# Mutating a nanobody against a GCN5-like N-acetyltransferase

The target is a GCN5-like N-acetyltransferase from Halobacteriales.

Target sequence: MIREAREGESEAVMRVLEGALLESDPDAVRGAIDRGDVLVAREAGHVRGALVLDGNRVAAVAVARRHRAKGLGSALIERAGERGVLIADFRPAVRPFYESLGFEIECEETRSDGTERRYRGRLGGQDS

Starting nanobody, numbered sequentially along the chain: EVQLVESGGGLVQPGGSLRLSCAASGSSISDGIMAWYRQAPGKGRELVAGISPVDYPVYADSVKGRFTISRDNAKNTLYLQMNSLRPEDTAVYYCAFTEAVYSSDSDPDYWGQGTLVTVSS

Predicted structure:
């Protein structure tokens, strides 16, 4: 079940983000929940995945390790895309995930130290 | 702990073919993104090909149409079929696995030891 996070779910959202090795500011996550900018994937009464928006940009998306093969990340992105165009900035390691969802690469750049590219991808609201 | 072991590298003439394998243990490869990177002398590592948990492949422009990434979940093994090899494909090729598959800032969590591919006339 994908829906907006509720006020009492900030700790569960933080646990999923931290389990995916994402550094998250608790106050920022609570503020995002208050703005309706956090989506959760819930199963069996537990938060198994979370997505944080910053405007139309996907700021973070994570799925609990034991549940990653169930398509929860895809479902979170698809629900967020119902709001309109999505933008994501990502490193090469996760390019297969974003492209599999229909993101089109708009630009790429090399890191300032020259070691690895970053991509900016765009997903239209009707294109999944 | 996840371990990745590459094999199949070697010396090949331009125009030739090689098939690389990456045997994984400690986790199912279906749980994340598997990828091949390469590093030529004096350069950084670059993504060659990656494959998502739903078998969606991506390729670097320089290898598109010549290389094919695939995996066999039953054998927990990732493959890279390399055709029409060129001298500029000479590099150490690394298998990589990314568990934090959805973060914009993720780097691979695990790397193999590398297997050398040399393309020389």
């Amino acid at each position: 079940m994908i829906r907006e996070a509720r006020e009492g779910e900030s700790e569960a959202v933080m646990r999923v983000l931290e389990g995916a090795l994402l550094e998250s500011d608790p106050d920022a996550v609570r503020g995002a929940i208050d703005r309706g900018d956090v989506l959760v994937a819930r199963e069996a009464g537990h938060v198994r995945g979370a997505l944080v928006l910053d405007g139309n940009r996907v700021a973070a998306v994570a799925v609990a390790r034991r549940h990653r093969a169930k398509g929860l990340g895809s479902a979170l992105i698809e629900r967020a895309g119902e709001r309109g165009v999505l933008i994501a900035d990502f490193r090469p390691a996760v390019r297969p995930f974003y492209e599999s969802l229909g993101f089109e690469i708009e630009c790429e750049e090399t890191r300032s130290d020259g070691t690895e590219r970053r991509y900016r991808g765009r997903l239209g609201g009707q294109d999944s | 702990e996840v371990q990745l072991v590459e094999s199949g590298g070697g010396l090949v003439q331009p125009g030739g073919s090689l098939r690389l394998s990456c045997a994984a243990s400690g986790s199912s490869i279906s749980d994340g993104i598997m990828a091949w990177y390469r590093q030529a002398p004096g350069k950084g590592r670059e993504l060659v090909a990656g494959i998502s948990p739903v078998d969606y492949p991506v390729y670097a422009d320089s290898v598109k149409g010549r290389f094919t990434i695939s995996r066999d979940n039953a054998k927990n093994t990732l493959y890279l079929q390399m055709n029409s090899l060129r001298p500029e494909d000479t590099a150490v090729y690394y298998c990589a696995f990314t568990e934090a598959v959805y973060s914009s800032d993720s780097d691979p969590d695990y790397w193999g030891q590398g297997t050398l591919v040399t393309v020389s006339s």

All structures and binding effects here are computed predictions that await experimental testing.

## S104P + D105N

In the binder's CDR3, S104 rests on target F90 and hydrogen-bonds to the backbones of target D89 and R91. Binder D105 forms a salt bridge with target R118. Applied to the starting design, S104P + D105N is predicted to favor binding, and both mutations are kept.

Proline retains the F90 and R91 contacts but loses the D89 bond, while asparagine hydrogen-bonds to R118. Proline may stiffen the loop in a useful shape, though neither mutation is tested alone.

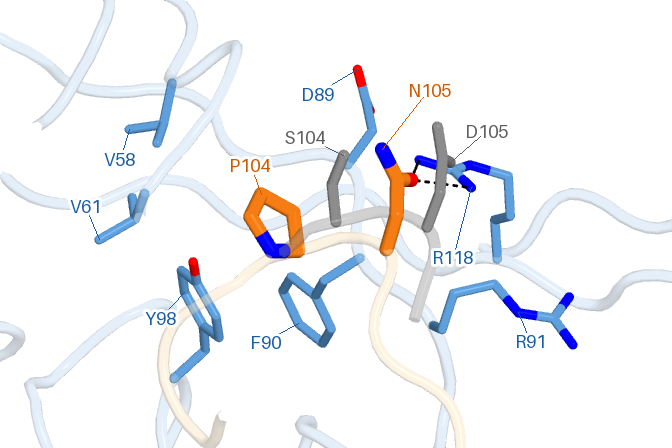
S104P + D105N near target F90, R91 and R118, with old side chains gray, new ones orange and target residues blue. Each close-up shows one of several predicted models, with close polar atoms joined by dashes; the text counts only contacts that most of the models share.

## V58E

Binder V58, in CDR2, lies against target R95, P96 and E99. The binder with V58E is expected to bind far less avidly than the best design so far, so valine stays.

Glutamate keeps only the P96 packing and sits close to the target's negatively charged E99. Repulsion and lost nonpolar contact probably both contribute.

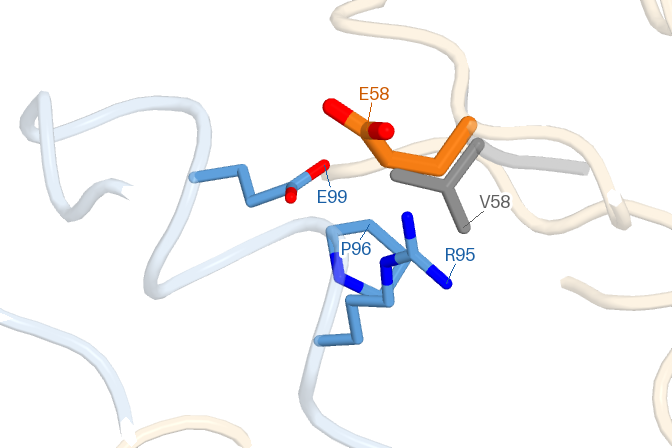
V58E beside target R95, P96 and E99.

## A100E

Binder A100, in CDR3, only grazes target R68 and V94. Benchmarked against the best design so far, the A100E variant ranks higher for predicted binding and is carried forward.

Glutamate lies against R68 and forms a salt bridge with it. The longer polar side chain seems to reach a surface that alanine leaves unused.

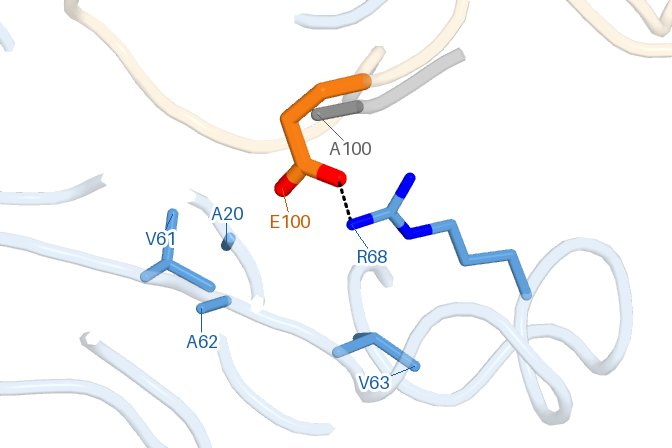
A100E beside target A20 and R68.

## I51F + T98P + S106A + P108N

Binder T98 and P108, in CDR3, both contact target A93. Binder I51, in CDR2, brushes target P96, and binder S106 brushes target R91, A93 and V94. Together, the four mutations are predicted to strongly disfavor binding and are dropped.

No reliable bound arrangement emerges. Adding one proline and removing another could reshape CDR3, but the cause cannot be isolated.

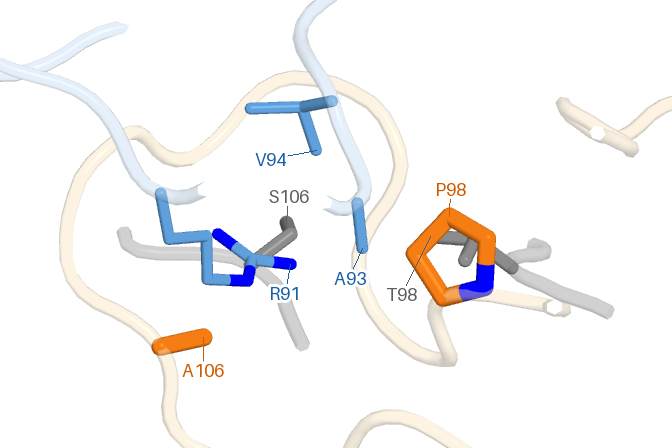
T98P and S106A near target R91, A93 and V94.

## E99R + Y102L

In CDR3, binder E99 pairs with target R65. Binder Y102 nestles among target V61, V63, R68, G73 and F97, its backbone hydrogen-bonded to target Y98. With E99R + Y102L, the binder is expected to bind less avidly than the best design so far, and the pair is discarded.

Arginine finds no stable partner, and leucine keeps only the R68 contact. Either the broken salt bridge or the underfilled pocket could account for the decline.

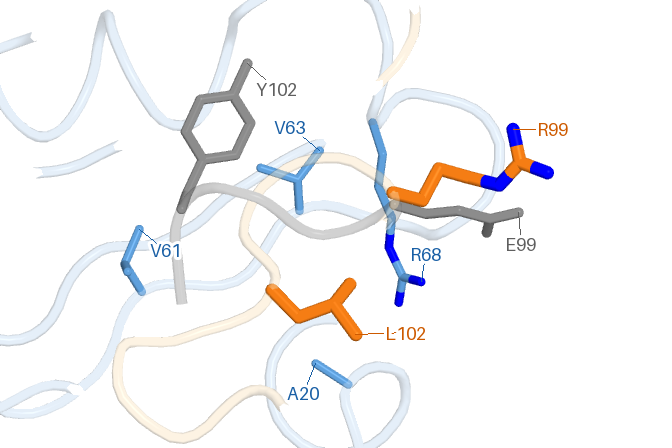
E99R + Y102L near target V61, V63 and R68, with the old binder laid onto the new pose.

## N105I + S106R

Binder N105 hydrogen-bonds to target R118 and, through its backbone, to target R91. Its CDR3 neighbor S106 makes only glancing contacts. Against the best design so far, the N105I + S106R variant ranks lower for predicted binding and is set aside.

Both hydrogen bonds disappear, and both new side chains merely skim the target. Isoleucine's lack of a polar side chain is a plausible cause, although the two effects are not separated.

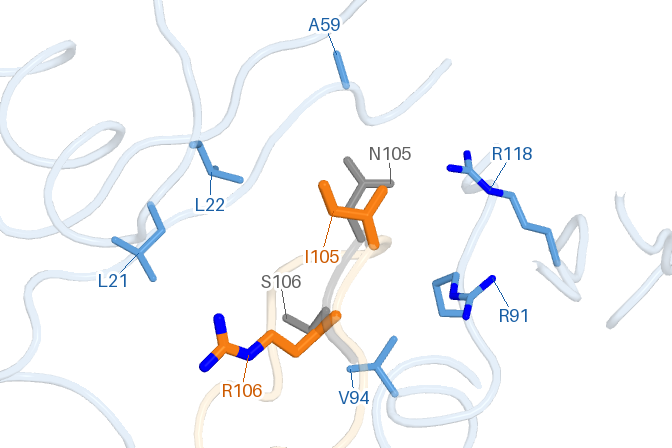
N105I + S106R near target L21, L22, R91 and R118.

## I33L + S52W + V101Y + S103Y

Binder I33, in CDR1, contacts target V94 and P96, and binder S52, in CDR2, also meets P96. In CDR3, V101 rests on target F97, while S103 touches the target lightly. Applied to the best design so far, this set strongly disfavors modelled binding and is not kept.

The complex cannot be placed with confidence. Three added aromatic rings may overcrowd the interface, but there are no dependable contacts to confirm this.

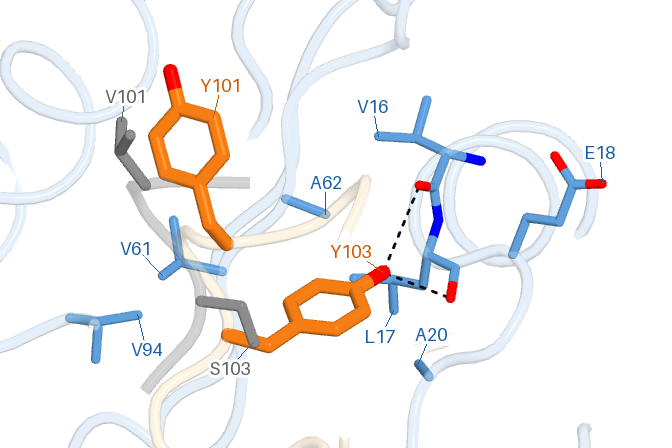
V101Y and S103Y near target A20, V61 and V94.

## G50A + V54T + V101F + S106R

In CDR2, binder G50 scarcely reaches target P96, and binder V54 has no lasting contact. In CDR3, V101 meets target F97 and S106 skims the surface. The binder with all four mutations is expected to bind more avidly than the best design so far, and takes its place.

Alanine now packs against P96, and phenylalanine against F97. Threonine remains unengaged, and arginine makes only light contacts. Elsewhere, binder Y56, E100 and S103 gain packing on target P96, A20 and L22, respectively. Fuller nonpolar packing is a reasonable explanation, but no single mutation can be credited.

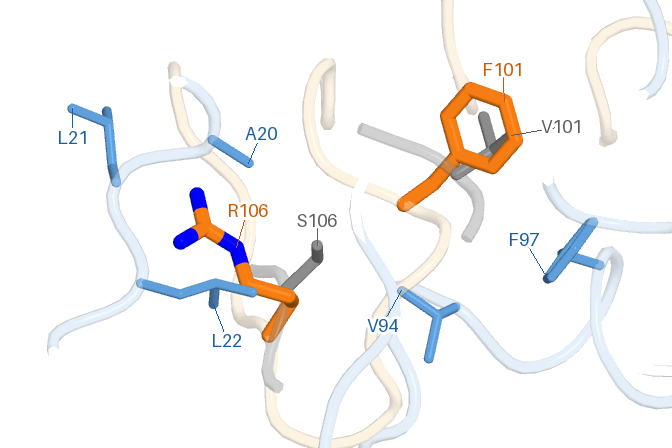
V101F and S106R near target L21, L22, V94 and F97.

## A50L

Binder A50 places its methyl group against target P96. Compared with the best design so far, the A50L variant ranks far lower for predicted binding, so alanine remains.

Leucine still touches P96, but binder S103 loses its backbone pairing with target V61, and binder P104 loses contact with target V58. Extra bulk in CDR2 may shift the binder enough to unseat CDR3.

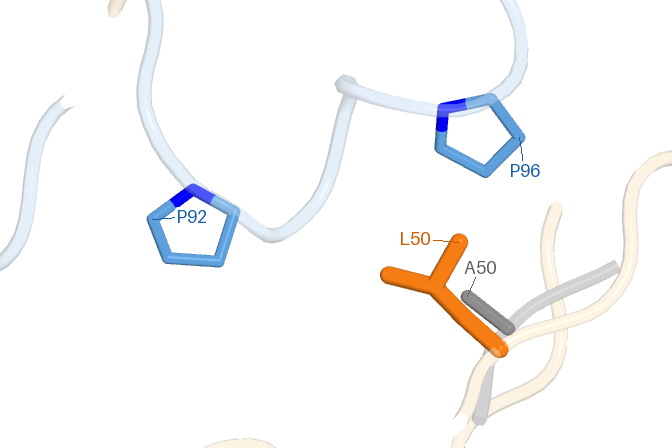
A50L beside target P92 and P96.

## F101R + Y102F

Binder F101 and Y102 both touch target F97, with Y102 also occupying the pocket beside target R68. F101R + Y102F is predicted to disfavor binding relative to the best design so far, and is dropped.

Arginine only grazes F97. Phenylalanine keeps most of tyrosine's contacts but loses R68, and binder S52 leaves target P96. Lost nonpolar packing at 101, the missing hydroxyl at 102, or both may be responsible.

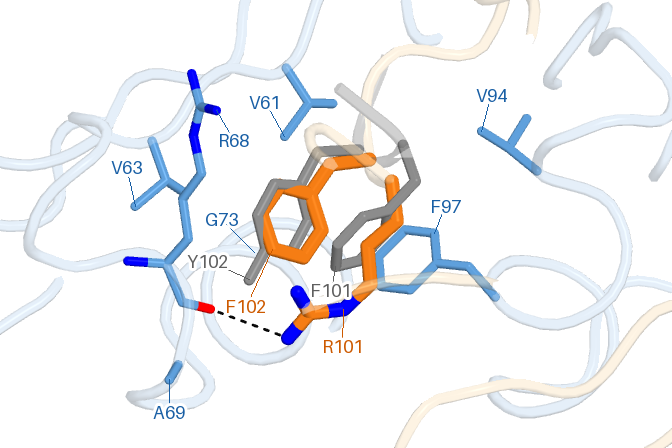
F101R + Y102F among target V61, V63, R68 and F97.

## E100H

Binder E100 touches target A20 and forms a salt bridge with target R68. The binder with E100H is expected to bind about as avidly as the best design so far, which keeps its glutamate.

Histidine preserves the A20 contact without the salt bridge. This suggests that reaching the surface matters here and that a negative charge is optional.

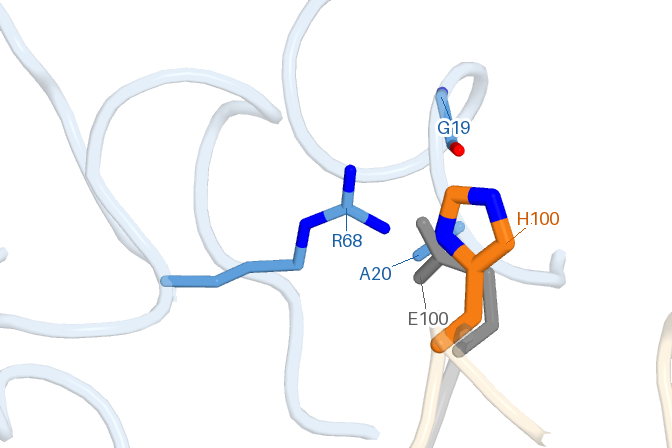
E100H beside target G19, A20 and R68.

## S103M + R106W

Binder S103 touches target L22 and hydrogen-bonds to the backbone of target V61 through both its own backbone and its hydroxyl. Binder R106 lies loosely along the surface. Benchmarked against the best design so far, the S103M + R106W variant ranks far lower for predicted binding and is rejected.

Methionine contacts target A20 but loses both V61 bonds, while tryptophan makes little contact. Binder E100 and P104 lose packing too. The loop may have lost an anchor, though either mutation could drive the outcome.

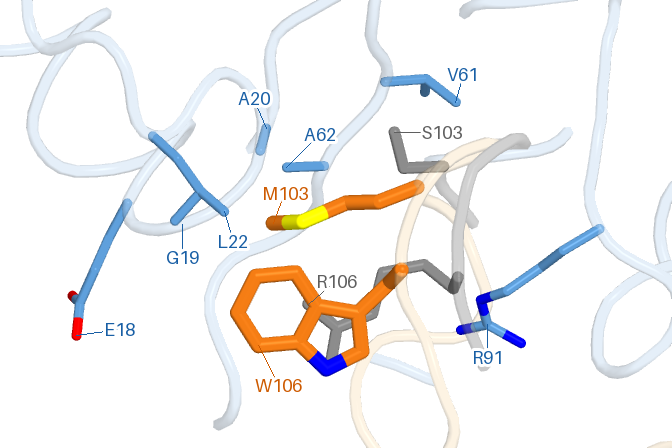
S103M + R106W near target A20, L22, V61 and R91.

## R106W

Binder R106 brushes target A20, L21, L22, R91, A93 and V94. Applied alone to the best design so far, R106W is predicted to strongly disfavor binding, so arginine stays.

Tryptophan gains packing against L21, so the contacts do not explain the drop. A rigid, bulky ring may be harder to accommodate than a flexible chain. This mutation could also account for the preceding result without any harm from S103M.

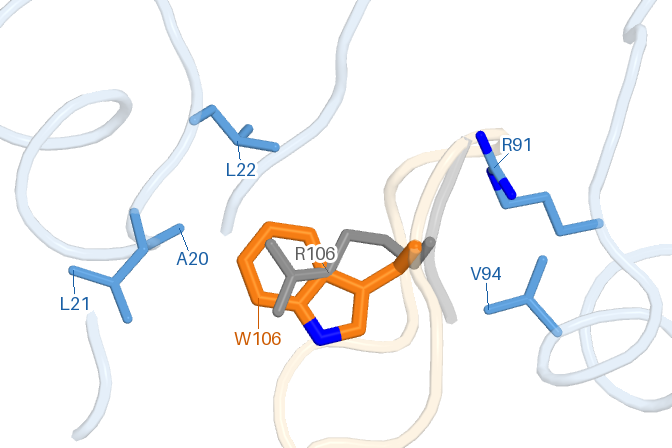
R106W near target L21, L22, R91 and V94.

## Y56R + S103D + P104V + D107N

Binder Y56, in CDR2, covers target P96, E99 and S100. In CDR3, S103 bonds to target V61, P104 rests on target V58, F90 and Y98, and binder D107 pairs with target R91. With all four mutated, the binder is expected to bind far less avidly than the best design so far, and none is kept.

Arginine retains only S100, aspartate loses the V61 bonds, and asparagine touches R91 without a salt bridge. Valine loses target V58 but gains a backbone hydrogen bond to target R118. The losses probably add up, in unknown proportions.

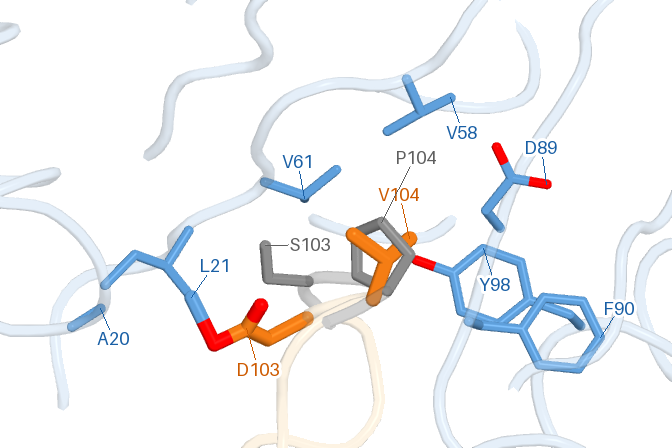
S103D and P104V near target V58, V61, F90 and Y98.

## A50Y + R106F

Binder A50 sits against target P96, while binder R106 makes only light contacts. Against the best design so far, the A50Y + R106F variant ranks far lower for predicted binding and is discarded.

No trustworthy pose is found. Crowding would be consistent with both A50L and R106W, but it remains an inference.

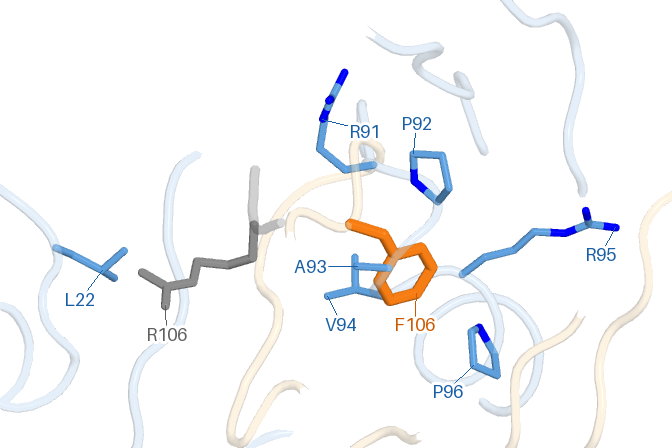
R106F near target L22, R91 and V94, with the variant laid onto the earlier design's pose.

## The resulting design

The best design overall carries G50A + V54T + A100E + V101F + S104P + D105N + S106R. It ranks far above the starting nanobody for predicted binding, and its interface is modelled with confidence.

Final sequence: EVQLVESGGGLVQPGGSLRLSCAASGSSISDGIMAWYRQAPGKGRELVAAISPTDYPVYADSVKGRFTISRDNAKNTLYLQMNSLRPEDTAVYYCAFTEEFYSPNRDPDYWGQGTLVTVSS

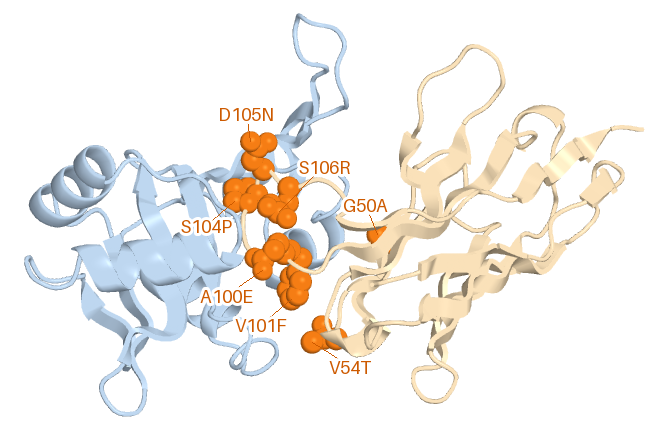
The whole complex, with the target pale blue, the binder pale orange and side chains that differ from the start as orange spheres.

## What this target wants from a binder

The predictions favor an interface carried mainly by CDR3. Aromatic residues at binder 101 and 102 cover target F97 and the pocket beside it, serine at 103 bonds to target V61, and proline at 104 rests on target F90. Around them, binder E99, E100, N105 and D107 engage target R65, R68, R118 and R91, respectively. Acidic or neutral polar side chains suit these arginines, and histidine serves about equally at 100.

A second patch surrounds target P96, where the favored design uses binder I33, Y56 and V58 for nonpolar packing, with small residues at 50 and 52.

The clearest things to avoid are glutamate at binder 58, bulk at 50 and tryptophan at 106, each disfavored by a single mutation. Less certainly, the predictions also argue against combinations that relocate CDR3 prolines, add several large rings, or strip the loop of its hydrogen bonds and salt bridges.